The binder covers a patch of a Solobacterium phage protein where a strand region meets a helix. From the strands and nearby loops come Thr14 to Phe18, Arg20, Asp23, Leu25 and Val47; the helix adds Arg38, Leu41, Leu42, Met44 and Phe45. So the surface mixes greasy and aromatic side chains with charged ones, and Gln15 and Asp16 give it a polar edge.

Every effect on binding described here is a computer prediction; nothing has been measured in a laboratory.

The target's sequence: MHERRKGMVQVKVTQDYFDRERDKLMNVDDQFECSQERAELLTMFGVVKIVREDEEIIEETEVTAEE

The binder is a 90-residue minibinder that meets this patch mostly with its first two helices. On helix 1, Ile11 and Phe14 face the target. On helix 2, Met34, Ala35, Phe37, Leu38, Tyr39 and Tyr41 form a mostly greasy face, with Glu42 in a salt bridge to target Arg38.

The starting binder, which is the first parent: SEEKLKELLEILDFFIKTVRNKPEDAKELNKVLMALFLYIYEGVDDGELIAKLMKEIRKFKKSKDKNKESFIKFLEELKKIVEESMKKLQ

Predicted structure:
């Protein structure tokens, strides 16, 4: 699992929308980082979901070469 | 400002295209409505314009015919409101 840093979260777009902070049209499946507060707002309107941190363990970034 | 109104017109056209590409499914159409509401919520600074747009939004929310055709007509009515506001600036 990757650790979130300083209140930033990764989100994935689930509905096309215009993002005023990025000043551009976002399409389904686009991913980006934003503040936790922004992610919660966008989630409330149903246009993104927060990406789960299933791969957020830093030590797991290595491939199998260490084994 | 006139550039903000032009941007809003472009965004409304984007939503019309989005609705045309959606299945005829109330849940999917509601996602588009929420994305539109987010856009208006965050960015329309003109209180008179906001009031006119919200009046149309409330009218659409109360309507019984929520399908792609009615949604596109609703978006076109929002465009007319914006176009009228642009004419006042010119």

### Leucine 38 to lysine, with valine 44 to isoleucine

What happens when a charge enters the middle of the greasy face? In the parent, Leu38 on helix 2 sits against target Tyr17, Phe45 and Val47. Val44, in the loop after that helix, only grazes target Arg20. This mutant changes both, leucine 38 to lysine and valine 44 to isoleucine.

The predicted effect is strongly negative, and the parent stays. The model offers no reliable pose, so the new contacts can't be read. A likely reason is that lysine's charge is costly to bury among greasy and aromatic neighbors, though the pair doesn't show how much valine 44 to isoleucine contributes.

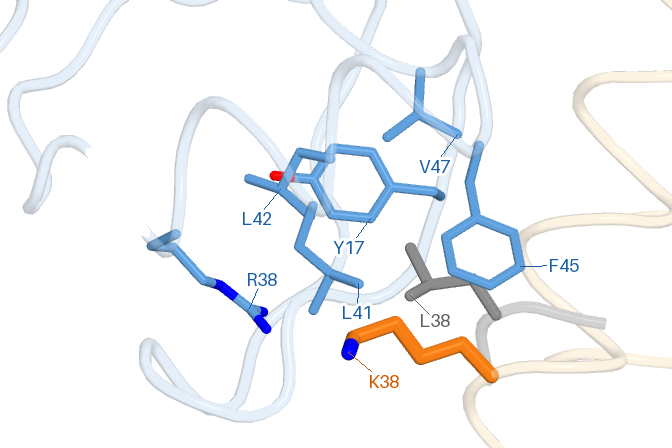
Leucine 38 to lysine, modelled onto the parent's pose, with the old side chain gray, the new one orange and target residues including Tyr17, Phe45 and Val47 blue. Dashes in these pictures mark polar contacts in a single prediction; the description keeps to bonds found in a majority of the models.

### Isoleucine 11 to valine

Does helix 1 need the full length of isoleucine at position 11? In the parent, Ile11 rests against the ring of target Phe18. Valine keeps the branched, greasy character but is one carbon smaller.

Predicted affinity hardly moves, so the mutation is not carried forward. Val11 still touches Phe18, and nearby Glu7 now reaches Phe18 and forms a salt bridge with target Arg20. Those extra contacts bring no predicted gain. The simplest inference is that either small greasy side chain can serve against Phe18.

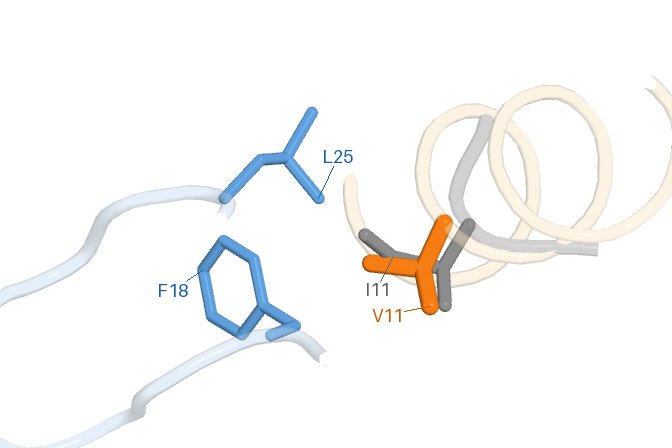
Isoleucine 11 to valine, beside target Phe18 and Leu25.

### Phenylalanine 37 to leucine

Is an aromatic ring the best partner for another ring? Phe37, on helix 2 of the parent, lies against target Phe45. The mutation to leucine keeps the side chain greasy but replaces the flat ring with a smaller, branched group.

Predicted affinity increases, and this mutant becomes the new parent. Leu37 still covers Phe45. Around it, Leu38 and Tyr41 both gain contact with target Leu41, and Glu7 pairs with target Arg20, while the backbone hydrogen bond from Tyr39 to Arg20 is lost. Perhaps the smaller side chain lets its neighbors settle closer to the target's helix.

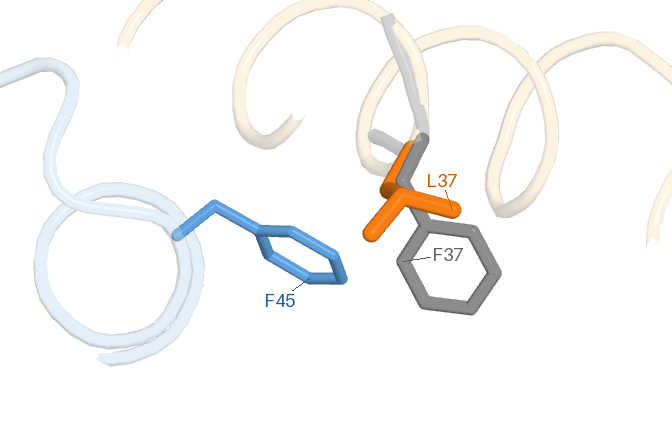
Phenylalanine 37 to leucine, against target Phe45.

### Valine 32 to threonine

Can a position at the edge of the interface take a polar group? Val32 on helix 2 only brushes target Gln15. Threonine has nearly the same shape as valine, but swaps a methyl for a hydroxyl.

The prediction is negative, and the parent is kept. Thr32 brushes Gln15 just as valine did, so its own contact doesn't account for the drop. Elsewhere, Leu38 loses its touch on target Leu41. The hydroxyl may simply be less at home than a methyl here, but the contacts don't settle it.

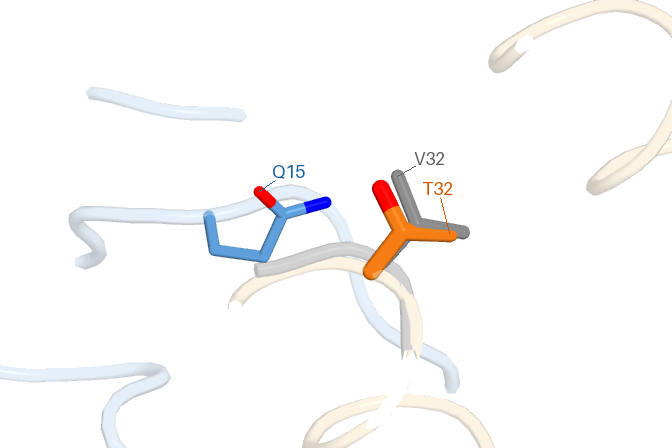
Valine 32 to threonine, near target Gln15.

### Glutamate 7 to lysine, with glycine 43 to leucine

What if the charge at position 7 is reversed? In the parent, Glu7 on helix 1 touches target Phe18 and forms a salt bridge with target Arg20, though it also sits near Asp23, which carries the same negative charge. Gly43, at the end of helix 2, lightly touches Arg20. Here glutamate 7 becomes lysine and glycine 43 becomes leucine.

There is a large predicted loss of affinity, and neither mutation is kept. No trustworthy pose comes out of the model. Lysine would put a positive charge beside Arg20 where a negative one had been, a plausible source of trouble even with Asp23 close by. Leucine 43 may also be at fault, and this pair can't separate them.

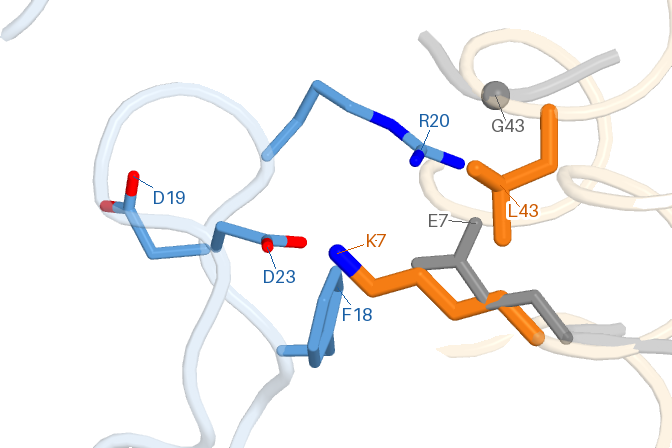
Glutamate 7 to lysine and glycine 43 to leucine, modelled onto the parent's pose near target Phe18, Arg20 and Asp23.

### Alanine 35 to serine, with leucine 38 to tyrosine

Could a large aromatic side chain do the work of Leu38? In the current parent, Leu38 touches target Tyr17, Leu41, Leu42, Phe45 and Val47, while Ala35, one turn earlier on helix 2, sits against Tyr17. This mutant combines alanine 35 to serine with leucine 38 to tyrosine.

The predicted effect is negative, and by a wide margin; the parent is unchanged. Once again the contacts can't be read with confidence. Tyrosine is much bulkier than leucine and may not fit a spot enclosed by five target residues. Serine also brings a polar group to a greasy contact, so the blame can't be divided.

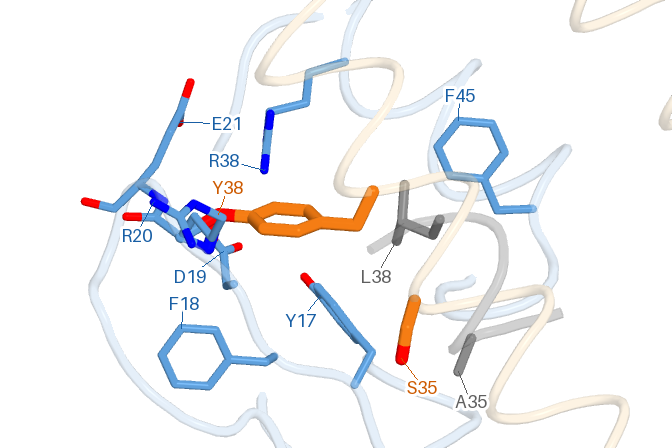
Alanine 35 to serine and leucine 38 to tyrosine, shown with target Tyr17, Phe45 and other nearby residues.

### Lysine 31 to arginine

Are two positively charged side chains interchangeable at the polar edge? Lys31 on helix 2 lies along target Gln15. Arginine keeps the charge but has a larger, flatter end.

Predicted affinity decreases, so lysine remains in the parent. Arg31 still lies along Gln15, and no other contact is seen to change. The bulkier end may fit less comfortably, but the contacts alone don't explain the result.

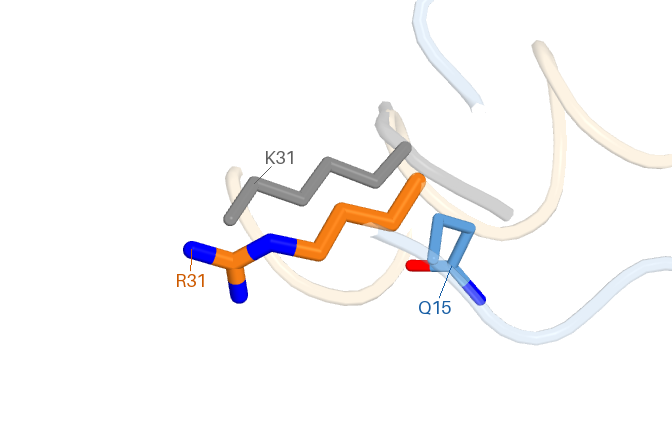
Lysine 31 to arginine, alongside target Gln15.

### Glutamate 42 to glutamine

How much does the negative charge at position 42 matter? Glu42, near the end of helix 2, forms a salt bridge with target Arg38 and also touches target Arg20. Glutamine is almost the same size, but neutral.

The mutant is predicted to bind less well, and the parent keeps its glutamate. Gln42 makes a hydrogen bond to Arg38 and gains a contact with target Leu41, but the salt bridge is gone, as is the contact with Arg20. With two arginines nearby, losing the negative charge is the likeliest reason.

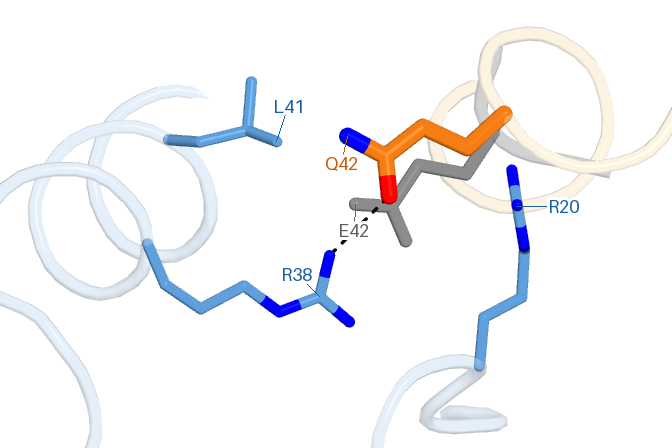
Glutamate 42 to glutamine, near target Arg20, Arg38 and Leu41.

### Leucine 38 to valine

If leucine 38 is trimmed rather than replaced by something charged or bulky, does the site tolerate it? The parent's Leu38 still reaches target Tyr17, Leu41, Leu42, Phe45 and Val47. Valine is greasy too, only shorter, and this time it is the sole mutation.

Predicted affinity falls sharply, and leucine stays. The model doesn't settle on a dependable pose. Valine may be too short to fill the space among those five residues, which would make size matter here as well as greasiness.

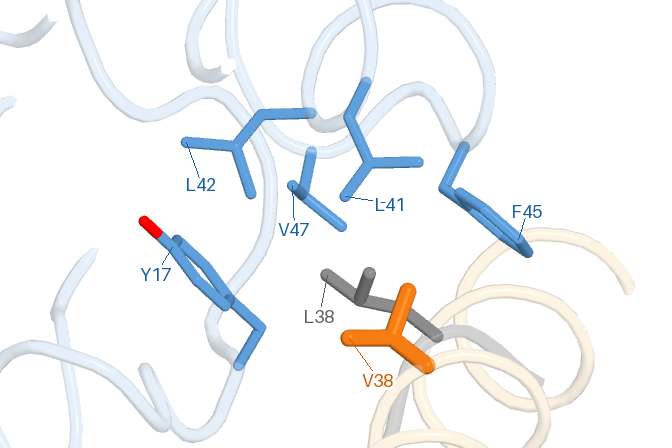
Leucine 38 to valine, modelled onto the parent's pose among target Tyr17, Leu41, Leu42, Phe45 and Val47.

### Valine 32 to glutamine

What does a longer polar side chain do at position 32? Val32 makes only light contact with target Gln15, and glutamine might seem a natural neighbor for another glutamine.

The predicted effect is strongly negative, and the parent stands. Gln32 touches Gln15 no more than valine did, yet the whole binder shifts. Glu7 loses its salt bridge with target Arg20, Ile11 leaves Phe18 and Phe14 leaves Leu25. In exchange, the backbone of Lys31 hydrogen-bonds to Gln15, and Met54 reaches target Met44 and Phe45. A longer, polar side chain may not suit the space valine occupies.

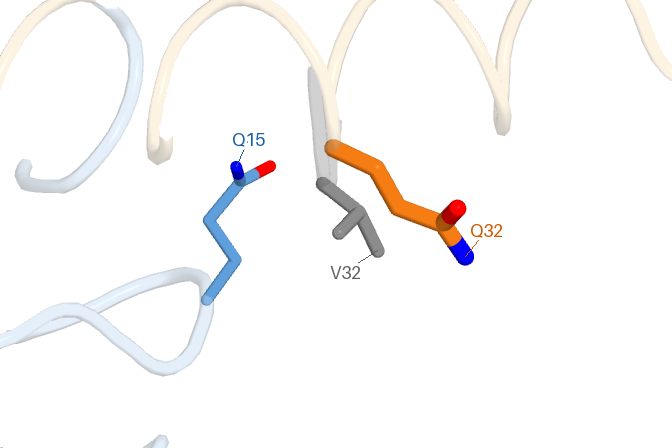
Valine 32 to glutamine, near target Gln15.

### Threonine 18 to valine

Does the end of helix 1 prefer a hydroxyl or a methyl? Thr18 just reaches target Gln15. Valine has almost the same shape but can't hydrogen-bond through its side chain.

Here predicted affinity increases, and valine 18 enters the parent. The new side chain lightly touches both Gln15 and Asp16. Since the two residues are so alike in size, the gain probably comes from the greasier surface, though the contacts change very little.

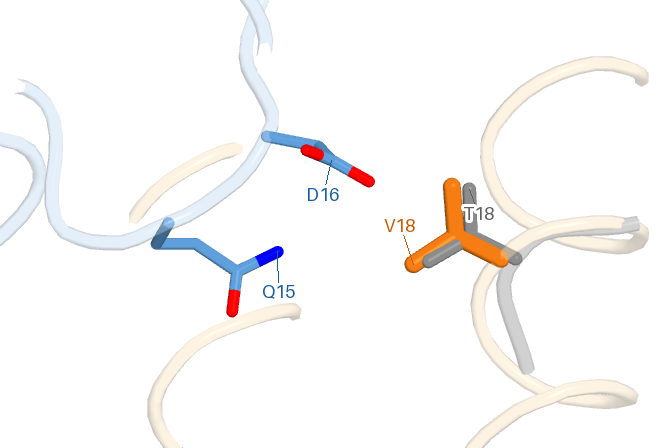
Threonine 18 to valine, near target Gln15 and Asp16.

### Glycine 43 to serine, with aspartate 45 to glutamate

Can the end of helix 2 make more of target Arg20? Gly43 has no side chain to offer and only skims Arg20. Asp45, in the following loop, has no lasting contact with the target. This mutant makes glycine 43 serine and aspartate 45 glutamate.

The predicted effect is positive, and both mutations are carried forward. Ser43 now hydrogen-bonds to Arg20, while Tyr39 gives up a hydrogen bond to that same arginine. Lys31 gains one to the backbone of target Thr14, and Glu45 still touches nothing steadily. The serine's new bond is the more visible explanation, but the two mutations were never tested apart.

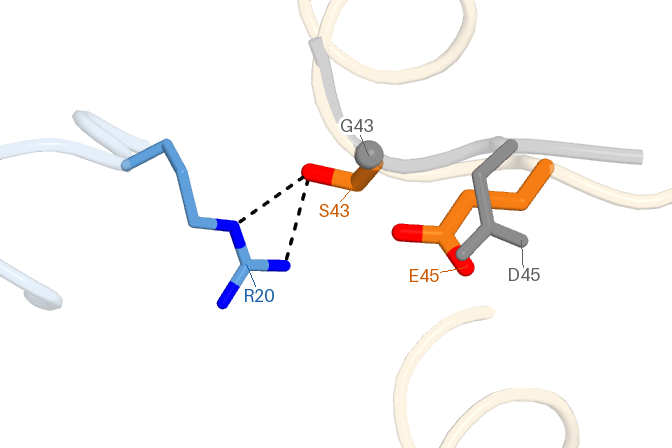
Glycine 43 to serine and aspartate 45 to glutamate, with target Arg20.

### Phenylalanine 14 to isoleucine

Will a branched greasy side chain do where helix 1 carries a ring? Phe14 lies against target Asp16 and Leu25. Isoleucine is greasy as well, but smaller and not aromatic.

Predicted affinity drops by a large amount, and phenylalanine is retained. Ile14 has no lasting contact with the target. Two hydrogen bonds also disappear: Lys22 to target Gln15, and Lys31 to the backbone of Thr14. Isoleucine probably lacks the reach or breadth to replace the ring.

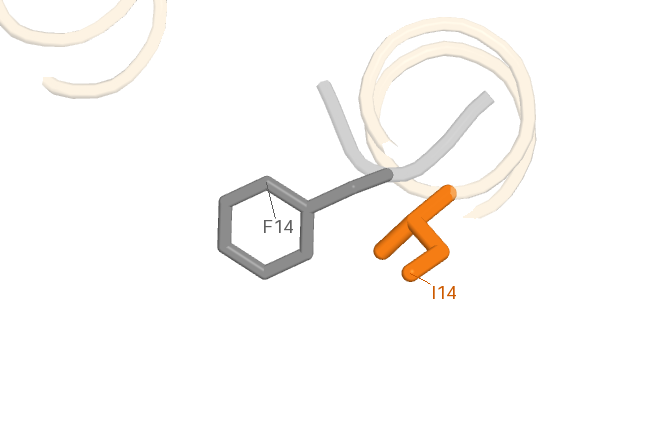
Phenylalanine 14 to isoleucine, with the old binder laid onto the new pose and no target residue close enough to draw.

### Tyrosine 39 to alanine

How much rests on the ring at position 39? In the parent, Tyr39 on helix 2 lies against target Phe18. Alanine cuts the side chain back to a single methyl group.

The mutant is predicted to be far weaker, so the parent is unchanged. Ala39 doesn't hold any contact with the target, and Lys31 loses its hydrogen bond to the backbone of Thr14. Phe14 picks up target Tyr17, which doesn't make up the difference. Losing the large aromatic surface beside Phe18 is the plain inference.

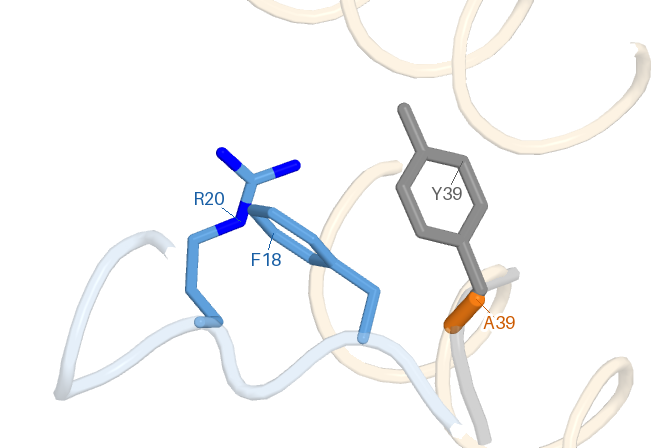
Tyrosine 39 to alanine, near target Phe18 and Arg20.

### Valine 18 to tyrosine

If position 18 responds to a greasier side chain, would a much larger one help? Val18 now sits against target Asp16. Tyrosine adds a broad ring and a hydroxyl.

The answer is a large predicted decrease, and valine stays. The modelled pose is too uncertain to interpret. Tyrosine is probably too big for a spot that suits a compact side chain.

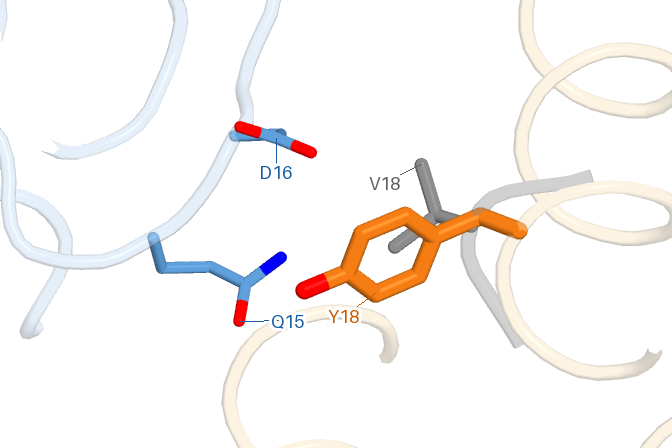
Valine 18 to tyrosine, modelled onto the parent's pose near target Gln15 and Asp16.

### Glutamate 42 to histidine, with serine 43 to tryptophan

Can two ring-bearing residues take over beside the target's arginines? Glu42 holds a salt bridge with target Arg38 and touches Arg20, while Ser43 hydrogen-bonds to Arg20. The mutant swaps glutamate 42 for histidine and serine 43 for tryptophan.

The predicted effect is severely negative, and the parent survives intact. No confident set of contacts emerges. Histidine can't supply glutamate's negative charge, and tryptophan is far larger than serine; either could be responsible, or both.

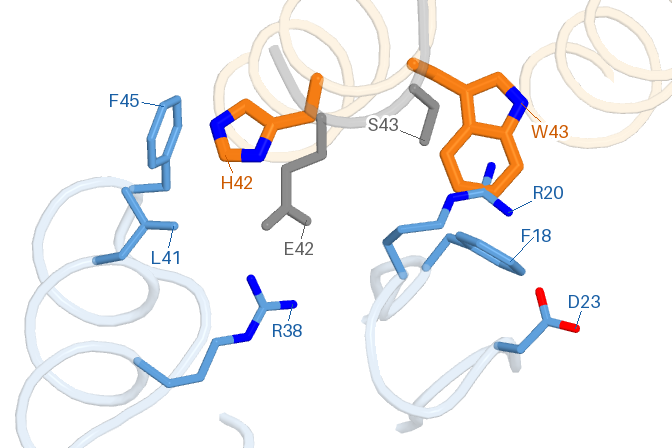
Glutamate 42 to histidine and serine 43 to tryptophan, modelled onto the parent's pose near target Arg20, Arg38 and other residues.

### The best design

The best design overall is the parent that came out of the glycine 43 and aspartate 45 mutant. It differs from the start by phenylalanine 37 to leucine, threonine 18 to valine, glycine 43 to serine and aspartate 45 to glutamate. Its predicted affinity is far higher than the starting binder's, and its modelled interface is confident.

Its full sequence: SEEKLKELLEILDFFIKVVRNKPEDAKELNKVLMALLLYIYESVEDGELIAKLMKEIRKFKKSKDKNKESFIKFLEELKKIVEESMKKLQ

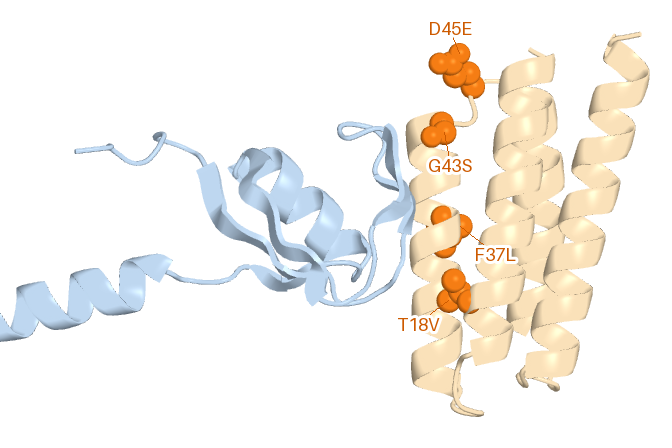
The whole final complex, with the target pale blue, the binder pale orange and the side chains that differ from the start as orange spheres.

### What this target wants from a binder

The predictions favor a greasy core on helix 2, built around target Phe45 and Tyr17. Position 38 is the most demanding: leucine is favored, and valine alone is costly. Lysine and tyrosine also fail there, though each came with a second mutation. At position 37, leucine is favored over phenylalanine against Phe45.

Two aromatic residues look important. Phe14 covers Asp16 and Leu25, and isoleucine doesn't replace it; Tyr39 covers Phe18, and alanine doesn't replace it. Position 11, also against Phe18, is more forgiving, with isoleucine and valine predicted to be about equal.

Near target Arg20 and Arg38, negative charge is favored. Glu42 does better than neutral glutamine, and keeping Glu7 is sensible, although its reversal to lysine was tested only alongside another change. Serine at 43 looks useful for its hydrogen bond to Arg20, with the caveat that it arrived together with glutamate 45.

At the polar edge by Gln15 and Asp16, small differences count. Lysine is favored over arginine at 31, and valine over threonine or glutamine at 32. At 18, valine is favored over both threonine and tyrosine. What to avoid, then, is charge in the greasy core, bulk in tight spots, polar side chains at 32, and the loss of negative charge beside the arginines.